User: The target is the bacterial mRNA interferase MqsR.

Target sequence: MEKNKPHCPLQRVKELISEGRFNMTKTATASAAALDFTEEAVMQELLALNRGEFYKSMTTYNNHKVWQDVYRHASAVGMLYVKLTVIEDVLLVSFKELKNDLS

Starting antibody Fv, numbered sequentially along each chain: VH: QVQLQESGPGLVKPSQTLSLSCTVSGGSISISSNAWSWIRQYPGKGLEWIGYIIASRGTIYNPSLKSRITISQHTSENQFSLKLNSVTVADTAVYYCARVEFTDDLQAILDIWGQGTMVTVSS VL: QSVLTQPPSASGSPGQSVTISCTGTSSDVSEDGLVSWYQHHPGKAPKLIISENSIRPSGVPDRFSGSKSGNTASLTVSGLQAEDEAEYYCSSTIGELYVVFGGGTKLTVL

Co-folded model of the target and the binder:
């Protein structure tokens, strides 16, 4: 399922990150490292997100109760595809180069 | 190679708090790509997930146990713990700790387990 | 009440194949749901043998395979060996990332 509003307000995402309440999937960690981002640098990019970069919110295919917010983020290394979910903490699911503006 | 070992008392009296620790060796408990879980098994019965703690201290608990559970991370000891309040004989089980890895499709995979510790609740 | 239903037992002779089913009993485990499998020899640590329906972790023999059709996942153990005698649990992540287990299947090697 998809919707055009963030499931978690960006302000709340940033509050959690500032409190150190932040995790990454193994794939997100590997993708960020391939772009030469440390975990701290990733957190700084997430703190730099703005509302205009929000793309969509979507559920996982296997679980329609878990929503993921997607941002298309302009960074110093180019456009990034950023996908995150908030259960208790922020879980970064994707942090990779944006290769398709329609995705 | 990451290994997990449970520790705690084997016998607890009814109405008391069950306290267990899990020591992580060969790796850091602070790795942000992992969470740390408790699971239990009644004698002769199946596995029951208790909850897990994400490296930044967020917790997800089994709703049926949520009111009695506290899972905590103790970074300086490279340990995480379970407290289960107000125990009864129904809480008698083997208790396991496990490492959680989240897949790209947000499945929580328990990829490394401890060997378990028996806890008996009896007067 | 279990969201994932398994038969309580299964059996086979050495060299044969045995299939253990795991059926979602609610809308929480749909056709698109993902199921993982754990092997447990009593007295030892449980071991992940299949993740996300069909992925075999490194070190798991290729005689273990998993599949899913509709809301039923299957674990197949081919070339059955005495050491395969164990309890097998299916598992899934549902709701707000809750972990659930099936009731377990005791596999006996005859």
């Amino acid at each position: 399922m998809e919707k055009n509003k963030p499931h978690c307000p960006l302000q709340r995402v940033k509050e959690l990150i500032s409190e150190g309440r932040f995790n990454m999937t193994k794939t997100a960690t590997a993708s960020a490292a391939a772009l030469d981002f440390t975990e701290e640098a990733v957190m700084q990019e997430l703190l730099a997100l703005n509302r205009g970069e929000f793309y969509k919110s979507m559920t996982t295919y296997n679980n329609h109760k878990v929503w993921q917010d997607v941002y298309r983020h302009a960074s110093a290394v180019g456009m990034l595809y950023v996908k995150l979910t908030v259960i208790e903490d922020v879980l970064l699911v994707s942090f990779k180069e944006l290769k398709n503006d329609l995705s | 190679q990451v290994q997990l070992q449970e520790s705690g008392p084997g016998l607890v009296k009814p109405s008391q708090t069950l306290s267990l620790s899990c020591t992580v060796s060969g790796g850091s408990i602070s790795i942000s790509s992992n969470a740390w879980s408790w699971i239990r098994q009644y004698p002769g019965k199946g596995l029951e997930w208790i909850g897990y703690i994400i490296a930044s201290r967020g917790t997800i608990y089994n709703p049926s146990l949520k009111s009695r559970i506290t899972i905590s991370q103790h970074t300086s000891e490279n340990q995480f713990s379970l407290k289960l309040n107000s125990v009864t004989v129904a809480d008698t089980a083997v208790y396991y700790c496990a490492r959680v890895e989240f897949t790209d499709d947000l499945q929580a995979i328990l990829d490394i387990w401890g060997q378990g510790t028996m806890v008996t609740v009896s007067s | 009440q279990s969201v994932l239903t398994q038969p309580p037992s299964a059996s086979g002779s050495p060299g044969q194949s045995v299939t253990i089913s795991c059926t979602g009993t609610s809308s929480d485990v749909s056709e698109d749901g993902l199921v993982s499998w754990y092997q447990h020899h009593p007295g030892k640590a449980p071991k992940l043998i299949i993740s996300e329906n069909s992925i075999r972790p490194s070190g798991v023999p290729d005689r273990f395979s998993g599949s899913k059709s509709g809301n039923t996942a299957s674990l197949t153990v081919s070339g059955l060996q005495a050491e395969d005698e164990a309890e097998y649990y299916c598992s899934s992540t549902i709701g707000e990332l809750y972990v659930v287990f099936g009731g377990g299947t005791k596999l006996t090697v005859l």

Advisor: All structures and binding effects here are computed estimates, untested by experiment.

User: The first step is VL D32N, in CDR-L1, where Asp32 rests against target Tyr61. Is it a predicted downgrade?

Advisor: No, an upgrade, and the new baseline. VL Asn32 keeps that contact, VH Asn34 gains a backbone hydrogen bond to target Asn23, and VH Leu106 reaches target Val66. A neutral amide may suit the aromatic neighbor better than a charge.

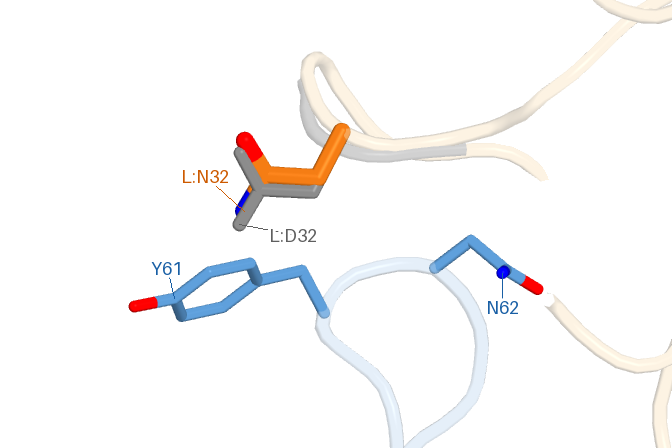
VL D32N near target Tyr61 and Asn62, with the old side chain gray, the new one orange and target residues blue. The close-ups each come from a single predicted structure, whose polar contacts are dashed; the discussion ignores those that don't recur across predictions.

User: VL Gly33 grazes target Asn62. VL G33N would impair predicted recognition: true?

Advisor: True. VL Asn32 gains a hydrogen bond to target Tyr61, but VH Gln107 loses its bond to Asn62 and VH Leu106 leaves Val66. The added side chain may shift neighboring loops.

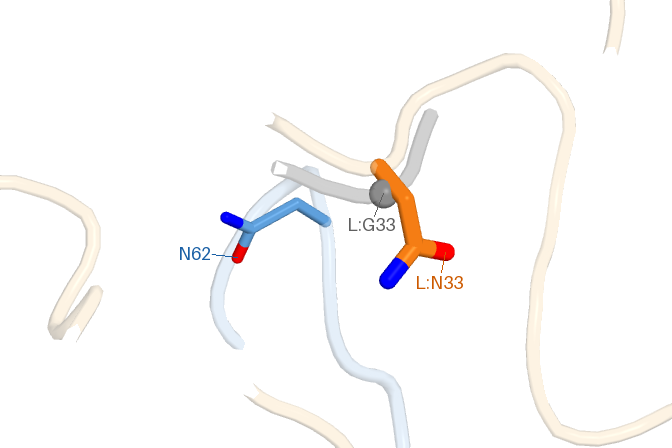
VL G33N beside target Asn62.

User: VH Ser33, in CDR-H1, brushes target Asn23, Met24 and Thr29, while VL Leu34 lies against Asn62. Does VH S33D/VL L34V sacrifice predicted strength?

Advisor: Yes, a great deal. No reliable pose emerges, so the added charge and the shorter side chain are both suspects.

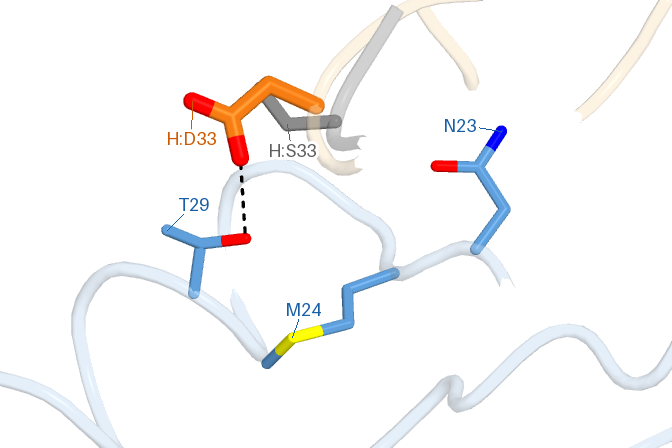
VH S33D near target Asn23, Met24 and Thr29.

User: VH Ala55, in CDR-H2, skims target Asn23, and VH Phe102, in CDR-H3, contacts Thr25 and Leu91. Should VH A55Q/F102H count as a downgrade?

Advisor: Yes, a predicted downgrade, with an uncertain pose. Glutamine may crowd the site, or polar histidine may suit Leu91 poorly.

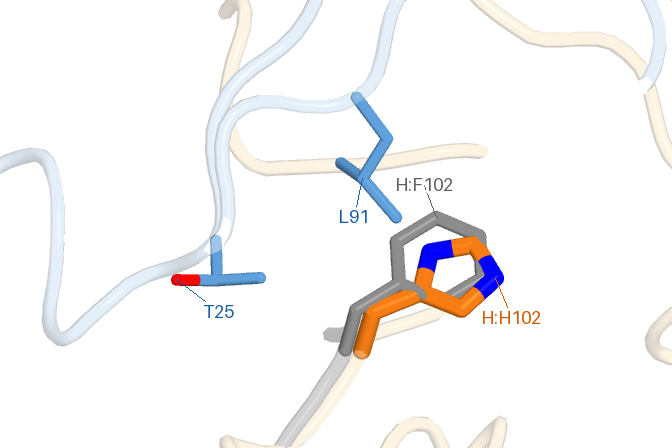
VH F102H near target Thr25 and Leu91.

User: VH Asp105 makes a backbone hydrogen bond to Asn62, in a target loop. Is it true that VH D105G would impair recognition?

Advisor: True, as modeled, and the pose is unreliable. Glycine may leave CDR-H3 too flexible to hold that bond.

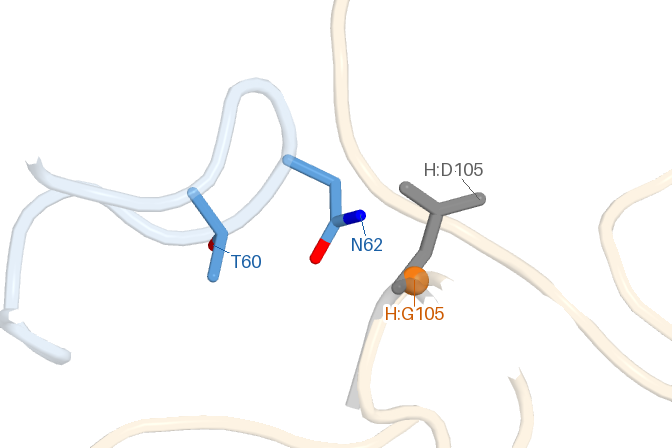
VH D105G near target Thr60 and Asn62.

User: VH Ser32 hydrogen-bonds to target Glu39 and, through backbone, to Asn23 and Met24. VL Ile94, in CDR-L3, grazes target Asn63. Does VH S32A/VL I94S cost strength?

Advisor: Yes, predicted strength falls sharply, leaving no trustworthy pose. Alanine lacks a hydroxyl to offer Glu39, though losing the isoleucine could also matter.

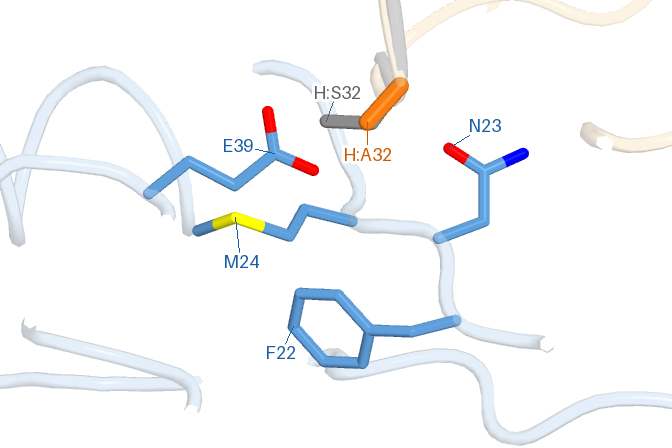
VH S32A near target Phe22, Asn23, Met24 and Glu39.

User: VH D105F/VL L34T changes two residues that contact target Asn62. Is that a downgrade from the baseline?

Advisor: Yes, a large one is predicted, and the pose is unresolved. A bulky ring may not fit this polar loop, or threonine may be too short to replace leucine.

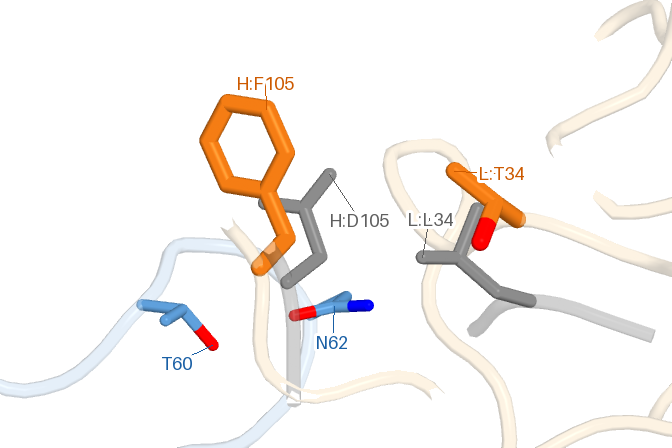
VH D105F/VL L34T near target Thr60 and Asn62.

User: VH Glu101 forms a salt bridge with Lys26, on a target helix. VH E101Q would impair recognition: true?

Advisor: Not true; predicted recognition stays about level. VH Gln101 only brushes Lys26, and VH Gln107 loses its bond to Asn62. The bridge may barely repay the cost of shedding water. The baseline stays.

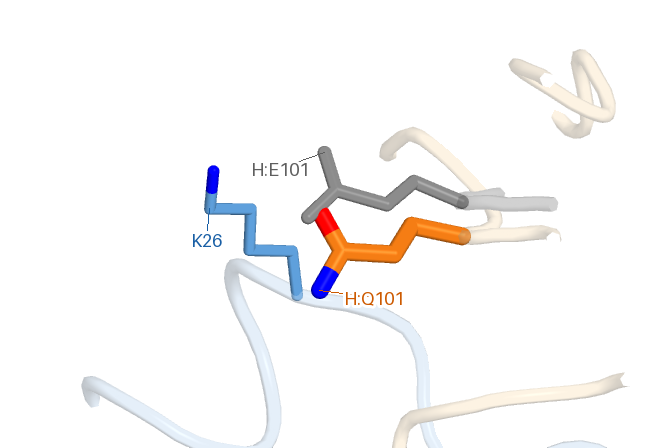
VH E101Q beside target Lys26.

User: VH Gly58 and VL Gly95 make backbone hydrogen bonds to target Asp89 and Asn63, respectively. Does VH G58E/VL G95D sacrifice strength?

Advisor: Yes, heavily, in the prediction, with no dependable pose. Either loop may need glycine, and the target's Glu88 and Asp89 could repel glutamate.

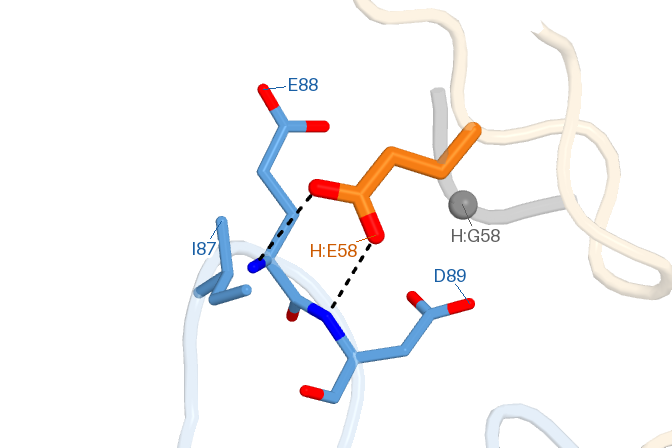
VH G58E near target Ile87, Glu88 and Asp89.

User: VH D105S revisits the residue with a backbone bond to target Asn62. Should it be considered a downgrade?

Advisor: No, essentially a lateral move in the prediction, and not kept. Serine preserves that bond, although VH Gln107 loses its own. The charge appears dispensable if a small polar side chain remains.

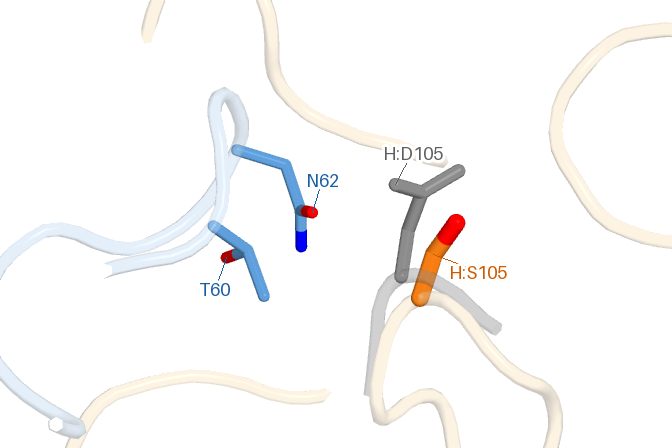
VH D105S near target Thr60 and Asn62.

User: VL Asn32 and Leu34 lie against target Tyr61 and Asn62, respectively. Would VL N32D/L34W impair recognition?

Advisor: Yes, severely, as computed, and no clear pose forms. It undoes the helpful first mutation, and tryptophan may also be too large.

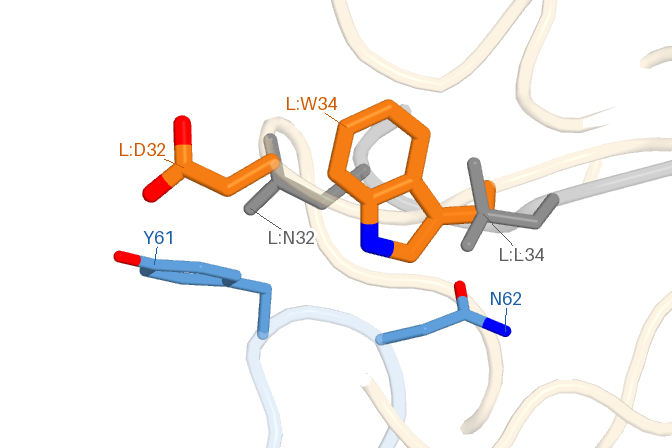
VL N32D/L34W near target Tyr61 and Asn62.

User: VH Ser32 bonds to target Asn23, Met24 and Glu39, and VH Glu101 pairs with Lys26. Does VH S32R/E101Q sacrifice strength?

Advisor: No, predicted strength improves, and both mutations enter the baseline. VH Arg32 keeps the Met24 backbone bond, forms a salt bridge with Glu39, lies against Phe22 and bonds to the backbone of Gly20 and Phe22. VH Gln101 only grazes Lys26. Since E101Q alone changed little, the long, positive arginine probably supplies the gain.

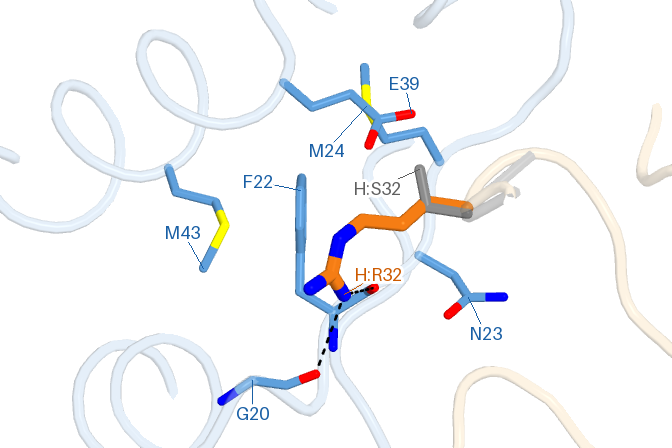
VH S32R near target Gly20, Phe22, Met24 and Glu39.

User: VH R32M/N34T replaces that arginine, paired with target Glu39, and an asparagine now lacking steady contact. Is it a downgrade?

Advisor: Yes, a predicted downgrade. VH Met32 contacts target Phe22, Asn23, Met24 and Glu39, while VH Thr34 and Ser33 gain backbone bonds to Asn23. These probably cannot replace arginine's salt bridge and hydrogen bonds, though threonine's effect is not isolated.

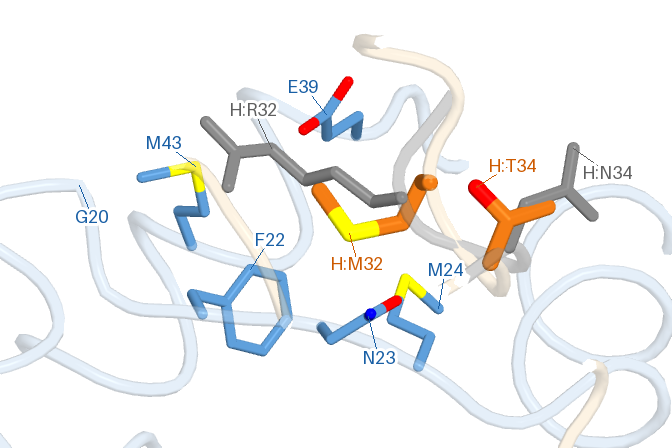
VH R32M/N34T near target Phe22, Asn23, Met24 and Glu39.

User: VH Gly58 has its backbone bond to target Asp89. VH G58Y would impair recognition: true?

Advisor: True, and the predicted loss is large. Tyrosine presses against target Glu88 and Asp89, but the bond disappears. This close approach probably leaves little room for a side chain.

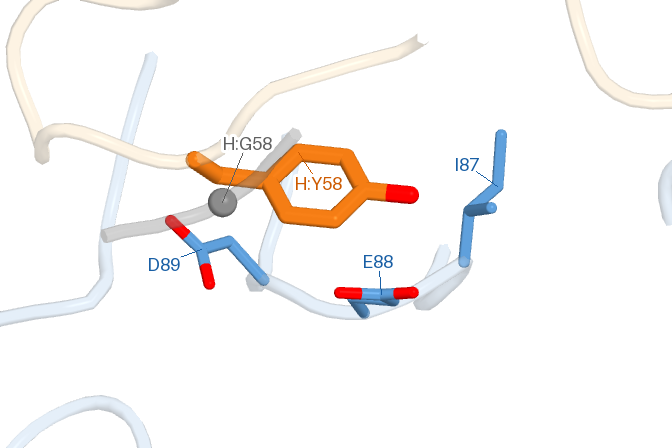
VH G58Y near target Ile87, Glu88 and Asp89.

User: VH Gln107 hydrogen-bonds to target Asn62. Does VH Q107T give up strength?

Advisor: Yes, predicted strength drops. The shorter threonine makes no stable contact. VH Ser56 gains contacts with target Phe22 and Asn23, but VH Asp105 bonds differently to Asn62, VH Leu106 leaves Val66 and VH Arg32 releases Gly20. Losing the glutamine's bond was tolerated earlier, so the wider rearrangement may be responsible.

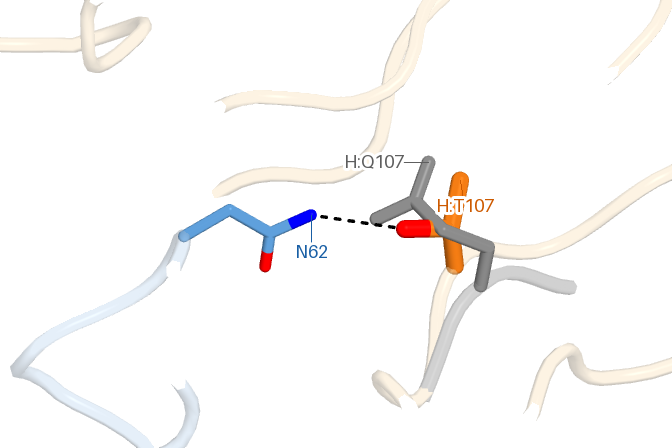
VH Q107T beside target Asn62.

User: VH Phe102 rests on Leu91, in a target strand. Is VH F102Y a downgrade?

Advisor: No, a large predicted upgrade, and the new baseline. Tyrosine keeps Leu91, VH Ser56 reaches target Phe22 and VL Glu96 reaches Ile87, while the Gly20 and Val66 contacts lapse. The hydroxyl may suit the polar surroundings, but it shows no hydrogen bond, so the contacts leave the size of the gain unexplained.

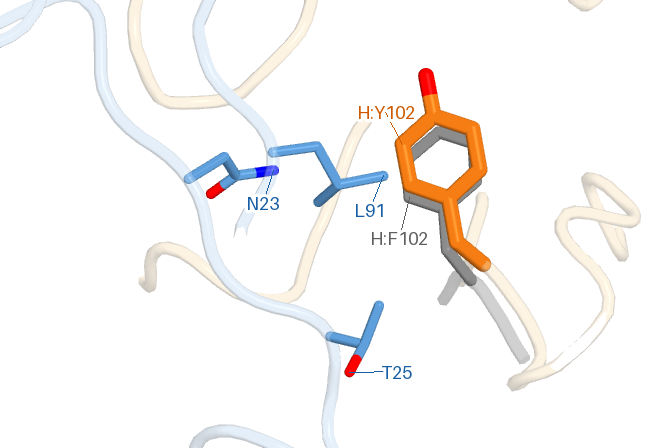
VH F102Y near target Asn23, Thr25 and Leu91.

User: VH Y102Q replaces that ring on target Leu91. Is it true that recognition would suffer?

Advisor: True, greatly, in the prediction. Glutamine still touches Leu91 and VH Leu106 regains Val66, but VL Glu96 loses Ile87. A flexible amide probably fills this site less well than a broad ring.

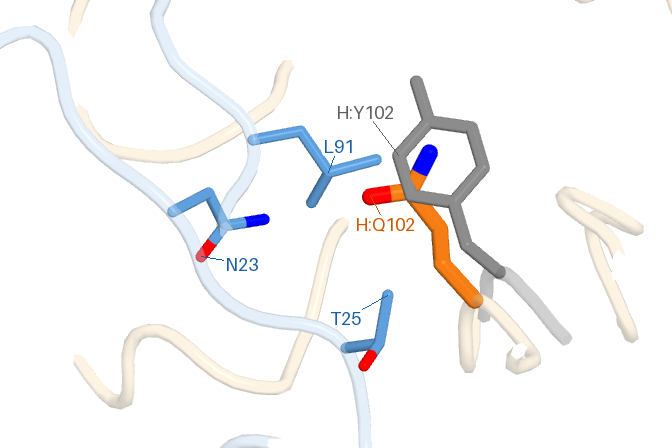
VH Y102Q near target Asn23, Thr25 and Leu91.

User: VH Ala55 skims target Asn23, while VH Ser56 contacts Arg21 and Phe22 and hydrogen-bonds to Asp89. Does VH A55P/S56R sacrifice strength?

Advisor: Yes, predicted strength falls steeply. Proline grazes target Asn23 and Asp89, and arginine merely brushes Gly20, giving up serine's contacts. VH Ser33 also leaves Lys26, although VH Arg32 bonds to Gly20 and VL Asn32 to Tyr61. Proline may distort CDR-H2, or target Arg21 may repel the arginine.

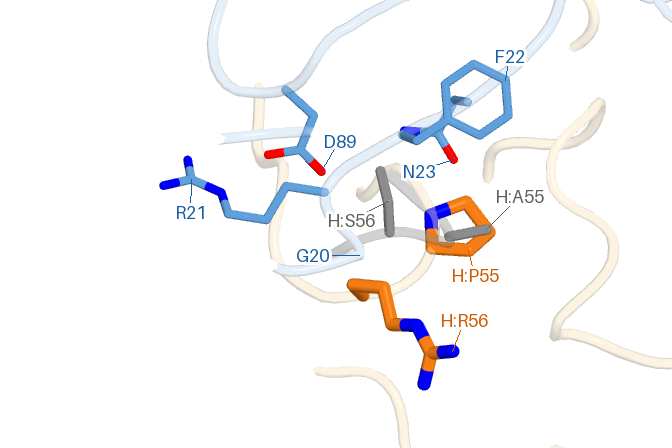
VH A55P/S56R near target Gly20, Arg21, Phe22, Asn23 and Asp89.

User: Which design is best overall, and what does this target want?

Advisor: The best carries VH S32R/E101Q/F102Y and VL D32N. It is predicted to bind far better than the start, with a confidently modeled interface.

Final sequence: VH: QVQLQESGPGLVKPSQTLSLSCTVSGGSISIRSNAWSWIRQYPGKGLEWIGYIIASRGTIYNPSLKSRITISQHTSENQFSLKLNSVTVADTAVYYCARVQYTDDLQAILDIWGQGTMVTVSS VL: QSVLTQPPSASGSPGQSVTISCTGTSSDVSENGLVSWYQHHPGKAPKLIISENSIRPSGVPDRFSGSKSGNTASLTVSGLQAEDEAEYYCSSTIGELYVVFGGGTKLTVL

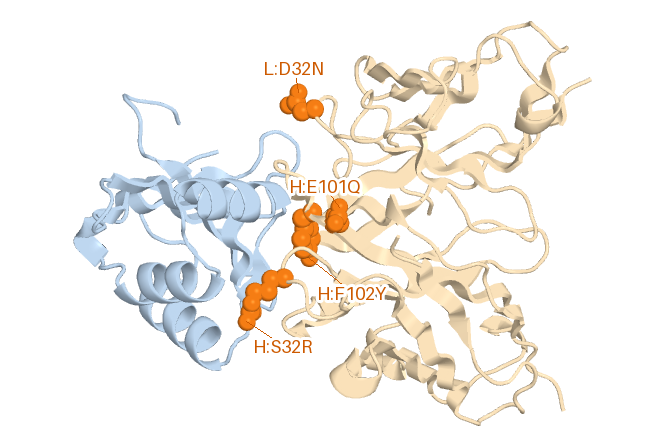
The final complex, with the target pale blue, the binder pale orange and side chains that differ from the start as orange spheres.

The predictions favor arginine at VH 32 to pair with target Glu39, tyrosine at VH 102 against Leu91, and neutral asparagine at VL 32 against Tyr61. They favor keeping glycine at VH 58 by Asp89, and glutamine at VH 107 and a small polar residue at VH 105 by Asn62. VH 101 accepts glutamate or glutamine. Hydrophobic contacts from VH Leu106 to target Val93, and from VH Ile60 and VL Leu97 to Ile87, persist but are never varied.

The predictions disfavor bulk at VH 58, asparagine at VL 33, glycine at VH 105 and loss of the ring at VH 102. Keeping VH Ser56, VL Leu34 and VL Gly95 also looks prudent, though that evidence comes only from paired mutations.